A binder at this site has to deal with two kinds of surface. One is a helix lined with glutamate and aspartate, whose charges are costly to strip of water. Beside it lies a stretch rich in small residues, offering backbone groups and modest hydrophobic patches. The target is a helix-hairpin-helix domain-containing protein from Brachymonas, and the binder is a nanobody.

Target sequence: MSPALGPSVFPDAERERLLALKGVGPAVLLRLEQTGHAPLAALVGADPVEIVAEIADLMRSSCWKNNPHAIRAIGSAIDLANLQHEEGQA

Starting nanobody: QVQLAESGGGLVQAGGSLRLSCAASGRDVEWRRMGWFRQAPGKERDFVAGINVRDGSTYYADSVKGRFTITRDNYKNTLYLQMDSLKPEDTAVYYCKGSYKRYLTGSRSFVWGQGTLVTVSS

Computed backbone of the complex, before any changes:
């Protein structure tokens, strides 16, 4: 048995900022963590359609695939990540 | 089928350097985003560095910026992490992750490697 791989997680400060985004609740954060899209630095420059597809694949469900609400929510998380990255550059 | 295999870990003294490799296998896939994560005992897995395969843009955690360099060899299908100015706090198991798209179906997925241990002694 290979050692268990823990998921990457969002730090509490990032979770707080993410949960303030419309459509971004605990379920969205969990799926981002499970697919290796945490912390916010891991989301910089990502494509929301691609991430939604990875989540749909993880869940073996088409509920997320091409869902405009999911795409918008993930897009908001990516926008936050890009903003945080730009602030760190300044 | 689609797999990532890390190598290059080992014991190194503080201030030293090490280069990790991540060999990607899977002939019918297009790699999209790839990156390195690390996990120290008793801690959550941390992001280290990432690369967008298509445009080459790179992203780094603040704790490694300026010391670590992520690169990729498209012909060998291998991801690298050059680690310079190593510190004892860099001690961890290092994992690579790859997101990919299957050419035939267009389906997208991801995979983790099994990890390679890096120990930095003071």
């Amino acid at each position: 048995m290979s050692p268990a791989l823990g998921p990457s997680v969002f730090p509490d400060a990032e979770r707080e900022r993410l949960l303030a985004l419309k459509g971004v609740g605990p379920a969205v954060l969990l799926r981002l963590e499970q697919t290796g899209h945490a912390p916010l630095a891991a989301l910089v420059g990502a494509d929301p359609v691609e991430i939604v597809a990875e989540i749909a694949d993880l869940m073996r469900s088409s509920c997320w695939k091409n869902n405009p609400h999911a795409i918008r929510a993930i897009g908001s998380a990516i926008d936050l990540a890009n903003l945080q990255h730009e602030e760190g550059q300044a | 089928q689609v797999q990532l295999a890390e190598s290059g870990g080992g014991l190194v003294q503080a201030g030293g350097s090490l280069r990790l490799s991540c060999a990607a296998s899977g002939r019918d896939v297009e790699w999209r985003r790839m990156g390195w994560f690390r996990q120290a005992p008793g801690k959550e897995r941390d992001f280290v560095a990432g690369i967008n395969v298509r445009d080459g843009s790179t992203y780094y955690a603040d704790s490694v910026k300026g010391r670590f360099t992520i690169t990729r060899d498209n012909y060998k299908n291998t991801l690298y992490l050059q680690m310079d100015s190593l510190k004892p706090e860099d001690t961890a198991v290092y994992y690579c992750k790859g997101s990919y798209k299957r050419y035939l179906t267009g389906s997208r997925s991801f995979v983790w490697g099994q990890g390679t241990l890096v120990t930095v002694s003071s």

The structures and binding effects here are a prediction model's presumably sensible estimates, and none has been measured. Numbering runs sequentially along each chain, without an antibody scheme. Each design makes one swap in the reference, meaning the best design so far, which at first is the starting nanobody.

The first design swaps S to R at position 109, in CDR3, where serine hydrogen bonds to target D57. Predicted affinity is essentially unchanged. Arginine forms a salt bridge with the same aspartate, but the cost of desolvating and ordering its long side chain may cancel the benefit. Serine stays.

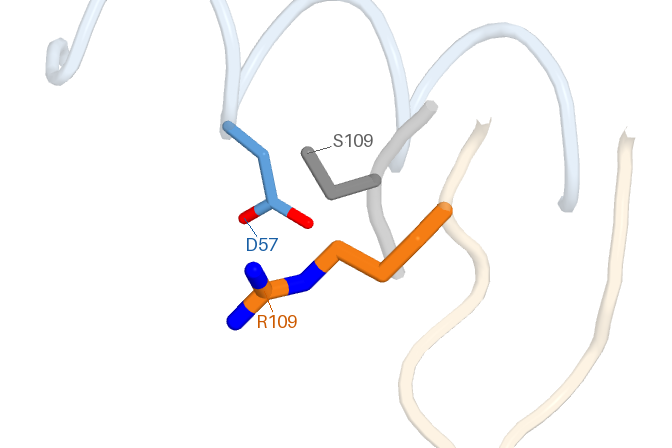
S to R at position 109 beside target D57, with the old side chain in gray, the new one in orange and target residues in blue. Here and below, any dashes link polar atoms that lie close in one sampled model; the description keeps to bonds found in a majority of the models.

Also in CDR3, S to D at position 99 replaces a serine that hydrogen bonds to target E54. This design scores below the reference. The model cannot place it reliably, so the explanation is an inference: aspartate removes a hydrogen bond donor and brings negative charge toward a glutamate.

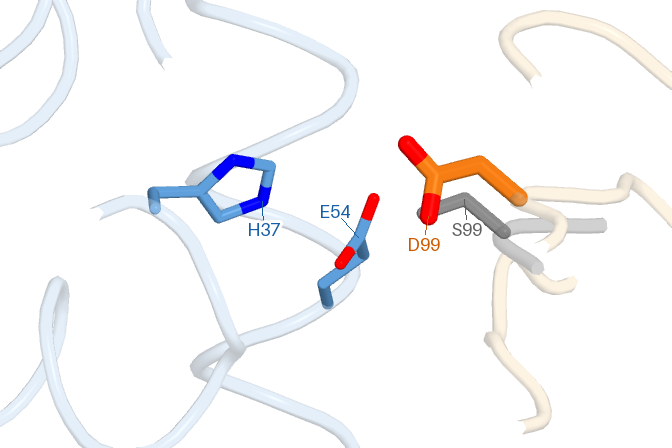
S to D at position 99, with target H37 and E54.

Back at the serine that bonds to target D57, the swap is S to D at position 109. Predicted affinity falls sharply. No dependable binding geometry emerges, but repulsion from the acidic helix is a plausible cause, and would explain why this position accepts arginine so much more readily than aspartate.

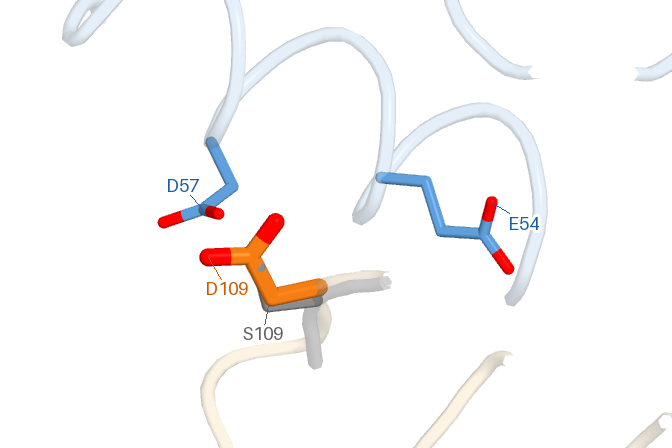
S to D at position 109, laid onto the earlier design's pose, with target E54 and D57.

Next comes F to K at position 110, a CDR3 residue whose ring rests against target T35 and E54. The predicted effect is strongly negative, and the arrangement of the complex becomes uncertain. Lysine might seem a natural partner for E54, but a flexible, charged chain probably cannot replace the broad packing surface of the ring.

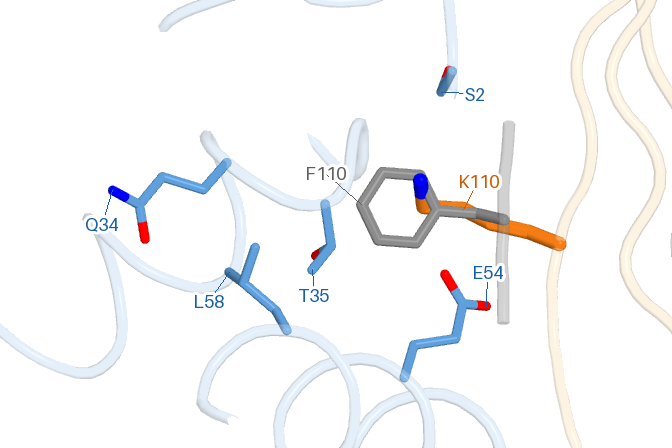
F to K at position 110, with target S2, Q34, T35, E54 and L58.

With S to N at position 99, an amide replaces the hydroxyl that bonds to target E54. The design scores level with the reference and is not kept. Asparagine preserves the bond to E54, while binder R33 trades a hydrogen bond to the target's V44 backbone for one to target H37. Either neutral donor seems adequate here.

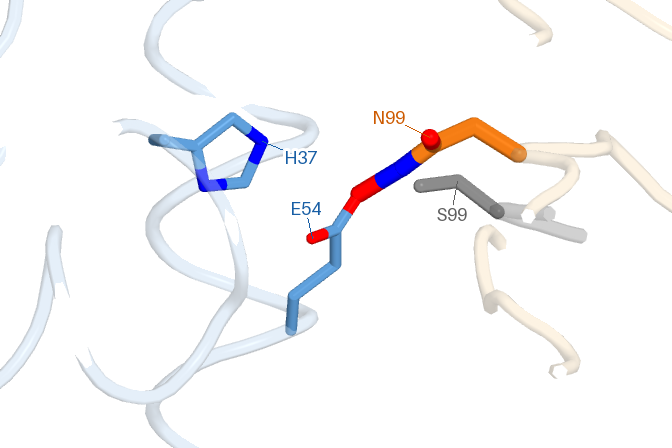
S to N at position 99, with target H37 and E54.

In CDR1, R to K at position 32 changes an arginine that lies against target E50 and forms a salt bridge with it. Predicted affinity holds steady, and arginine remains. Lysine still touches E50 but lacks the salt bridge, while binder Y59 picks up contact with target G45. This suggests that the original ion pair contributes little net benefit.

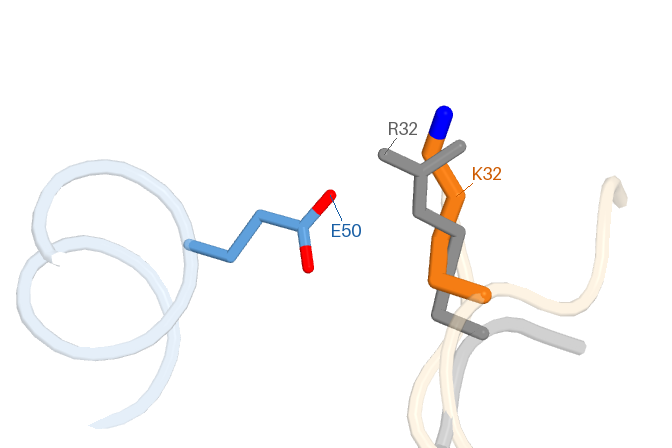
R to K at position 32, with target E50.

Another arginine leaning on target E50, this one in CDR3, is replaced in R to H at position 108. The design is predicted to bind more tightly and becomes the reference. Histidine keeps the E50 contact and adds target A53. Its compact ring may fit the helix surface better, and the arginine it replaces has no modelled salt bridge to lose.

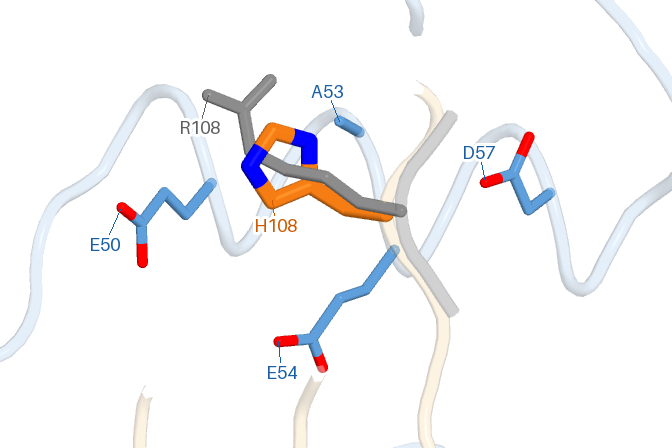
R to H at position 108, with target E50, A53, E54 and D57.

With H108 carried forward, S to V at position 109 alters a serine that now only grazes target E54 and D57. The swap is expected to reduce affinity. Valine makes just a glancing contact with D57, so the contacts explain little. A branched, nonpolar side chain may be poorly suited to these acidic surroundings or to the shape of the loop.

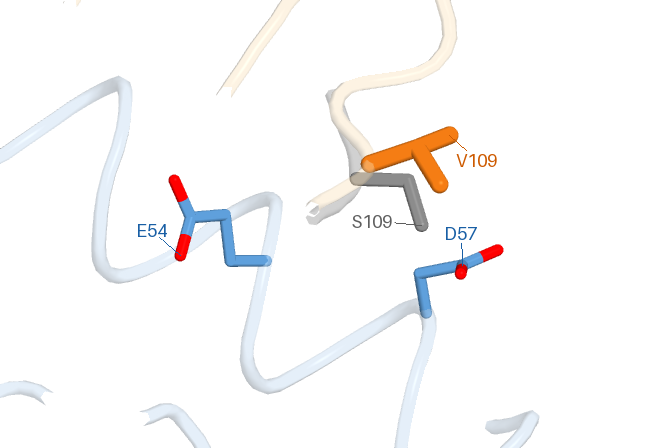
S to V at position 109, with target E54 and D57.

The swap R to P at position 33 involves a CDR1 arginine that hydrogen bonds to the backbone of target A42, V44 and G45 and sits against A46. The design scores far below the reference, with no trustworthy placement on the target. Proline cannot supply arginine's hydrogen bond donors, and its constrained backbone may also distort the loop.

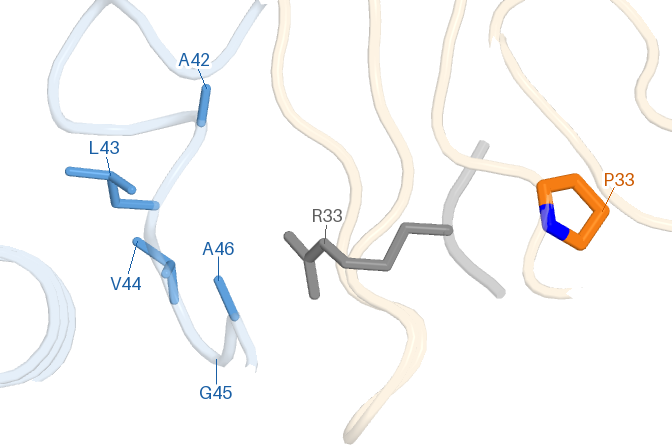
R to P at position 33, with the target stretch from A42 to A46.

In H to K at position 108, the ring lying against target E50 and A53 gives way to a flexible cation. Predicted affinity falls, and the model does not settle on a bound structure. Since histidine outscores both lysine and arginine here, shape probably matters more than positive charge, despite the nearby acids.

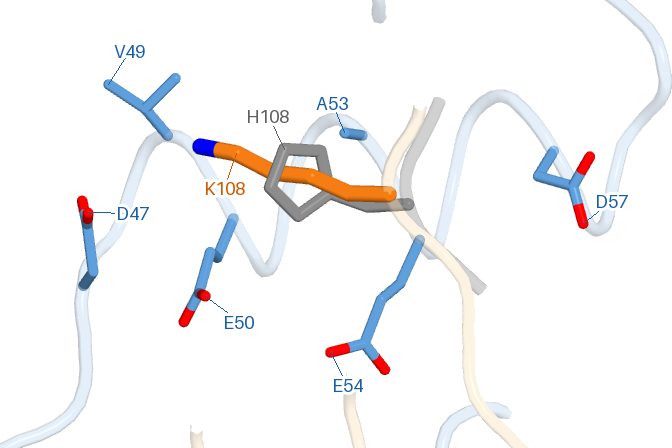
H to K at position 108, with target D47, V49, E50, A53, E54 and D57.

At the base of CDR3, K to Q at position 97 changes a lysine that hydrogen bonds to the backbone of target T35 and touches G36. This design is predicted to bind much more weakly, and its contacts cannot be assigned with confidence. Glutamine can also donate hydrogen bonds, so the loss suggests that lysine's reach, its charge or both are important.

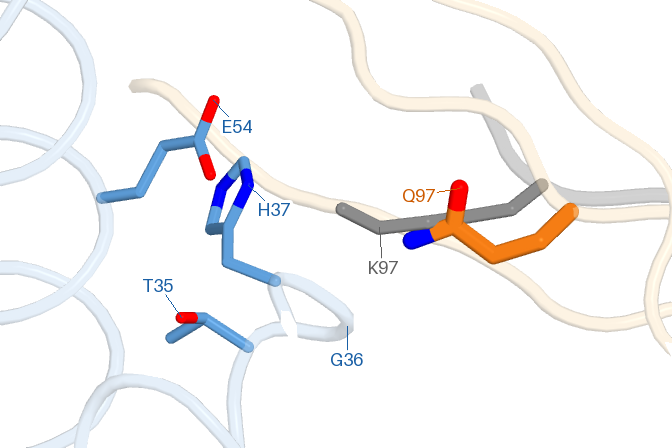
K to Q at position 97, with target T35, G36, H37 and E54.

Over in CDR2, N to R at position 52 lengthens a residue that only brushes target G45. The predicted effect is negative. Arginine does make a hydrogen bond to the G45 backbone, but the nanobody shifts on the target. Making room for the larger side chain may cost more across the interface than the new bond returns.

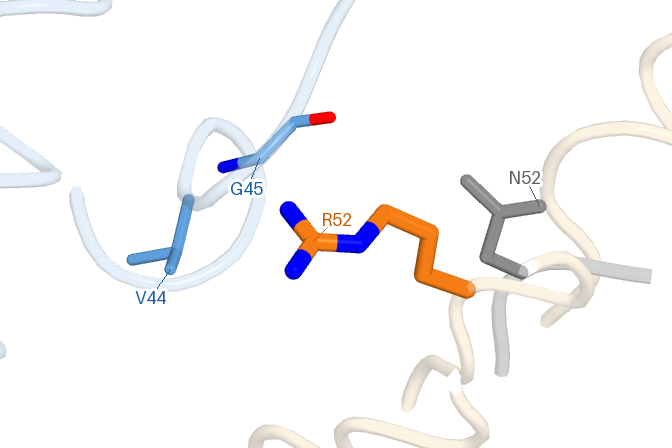
N to R at position 52, with target V44 and G45.

With R to F at position 33, an aromatic ring replaces the arginine that bonds to the target backbone at A42, V44 and G45 and contacts A46. Predicted affinity drops steeply, leaving no reliable picture of the complex. Phenylalanine offers bulk without proline's backbone constraint, so the simplest reading of both results is that arginine's hydrogen bonding is what counts.

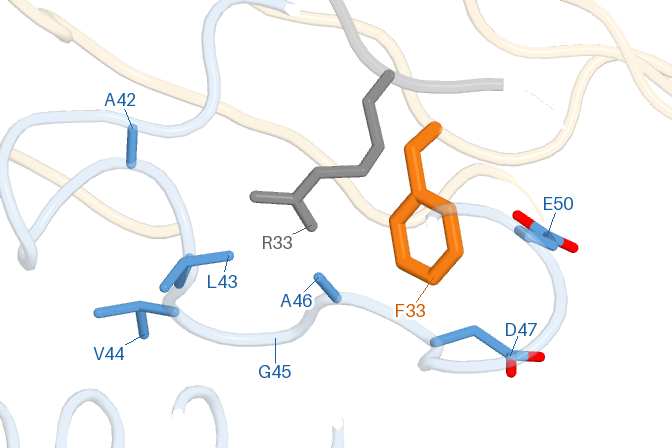
R to F at position 33, with target A42 through D47 and E50.

Next door, R to Y at position 32 removes the arginine that forms a salt bridge with target E50. Predicted affinity rises substantially, and this design becomes the reference. Tyrosine lies against E50 and hydrogen bonds to target E54, while binder R54 takes up a salt bridge with E50. Meanwhile, binder R33 loses its bond to target G45, and binder F110 its contact with target E54.

The likely advantage is a better division of labor: tyrosine supplies a packing surface and a donor, and another arginine pairs with the charge. The lysine variant at position 32 gains neither of these new polar contacts, which fits its neutral result.

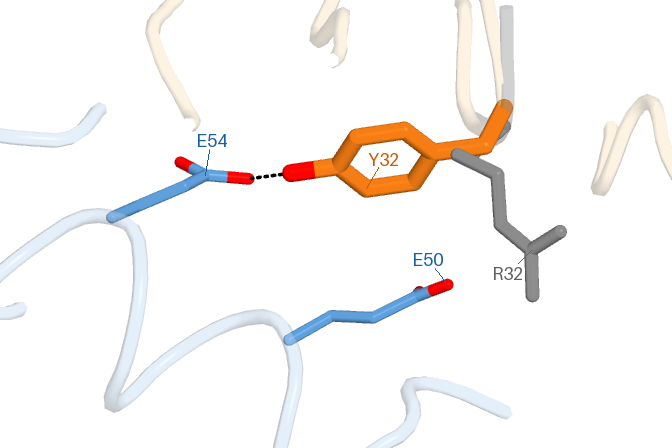
R to Y at position 32, with target E50 and E54.

On the reference carrying Y32 and H108, S to D at position 99 again replaces the serine bonded to target E54. The design scores far lower. This time the model shows aspartate pressed against E54, with the two negative charges close together, which supports repulsion as the cause. Elsewhere, binder H108 gains a hydrogen bond to target E50, and binder F37 loses contact with target S8.

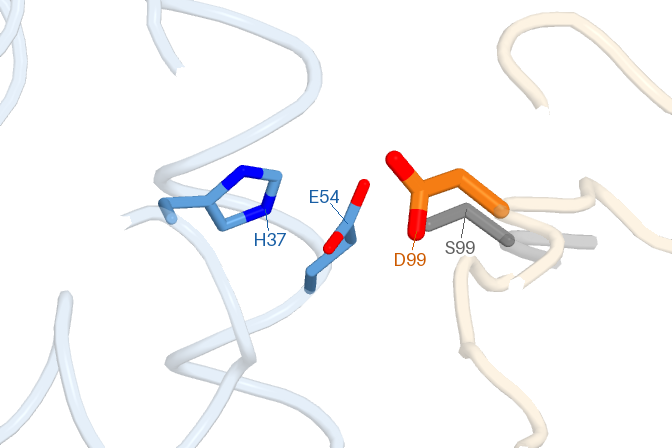
S to D at position 99, shown with target H37 and E54.

In CDR2, R to N at position 54 replaces the binder arginine now paired with target E50. The swap is expected to reduce affinity. Asparagine finds no lasting partner on the target, and a new hydrogen bond from binder Q39 to the backbone of target P3 does not make up the difference. The salt bridge from this position therefore appears useful.

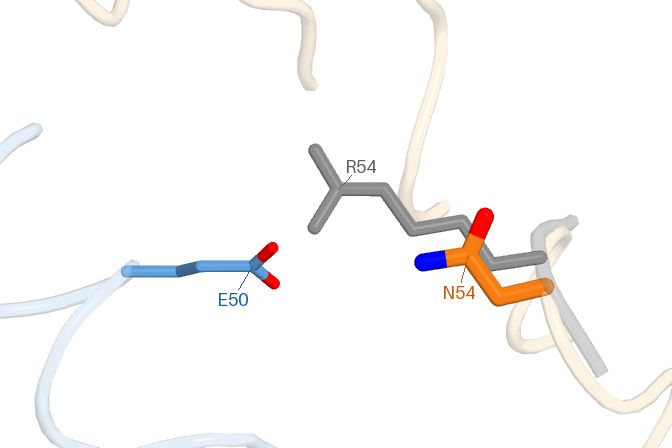
R to N at position 54, with target E50.

The swap Y to L at position 103 changes a CDR3 residue with no consistent target contact. Predicted affinity stays about the same, and tyrosine is retained. Leucine does not engage the target either, so this side chain probably has little part in the interface.

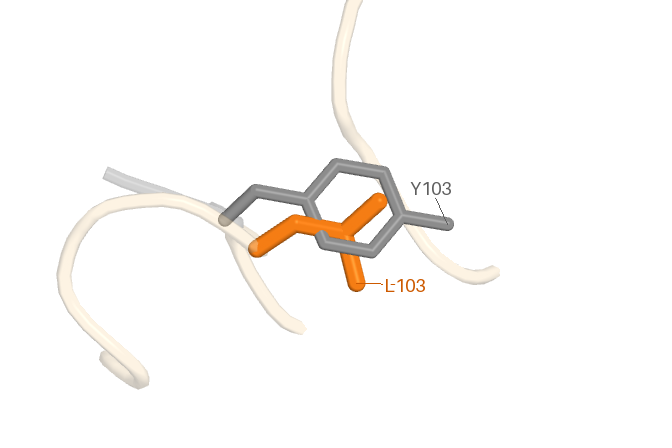
Y to L at position 103, with no target residue near enough to draw.

The best design overall carries two swaps, R to H at position 108 and R to Y at position 32. It is predicted to bind far more tightly than the starting nanobody, and its interface is modelled with confidence.

Final nanobody: QVQLAESGGGLVQAGGSLRLSCAASGRDVEWYRMGWFRQAPGKERDFVAGINVRDGSTYYADSVKGRFTITRDNYKNTLYLQMDSLKPEDTAVYYCKGSYKRYLTGSHSFVWGQGTLVTVSS

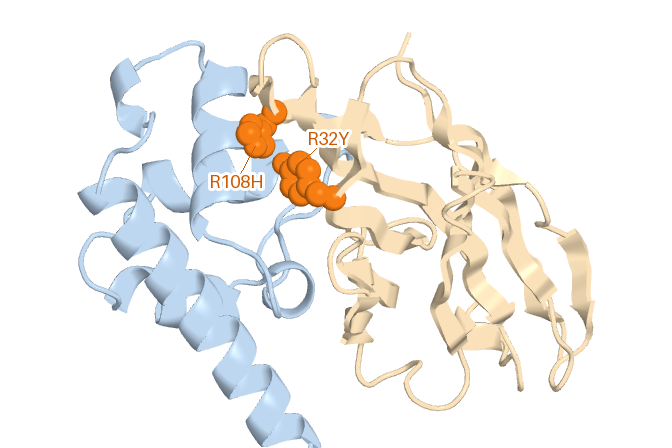
The whole final complex, with the target in pale blue, the binder in pale orange and the side chains that differ from the start as orange spheres.

Against the acidic helix, the predictions favor rings and neutral donors, with positive charge in selected places. That means tyrosine at binder position 32 to span target E50 and E54, histidine at 108, which ends up against target A53 and E54, and serine at 99 to bond to E54, with asparagine comparable in the starting design. Arginine at binder position 54 supplies the salt bridge to target E50.

Along the neighboring stretch, they favor long, positively charged donors that reach the target backbone: binder R33 for A42 and V44, and binder K97 for T35. Binder F110 adds aromatic packing against that same threonine. The nanobody's F37, F47 and Y59 cover small target residues including P39, A41, A42 and V44, although no swap tests their contribution.

The predictions argue against acidic side chains at binder positions 99 and 109, valine at 109 and arginine at 52. They also discourage adding positive charge simply because the site is acidic, since arginine at 109 brings no gain and lysine scores below the ring at both 108 and 110. In these models, a charged side chain helps when it reaches its partner without sacrificing the packing around it.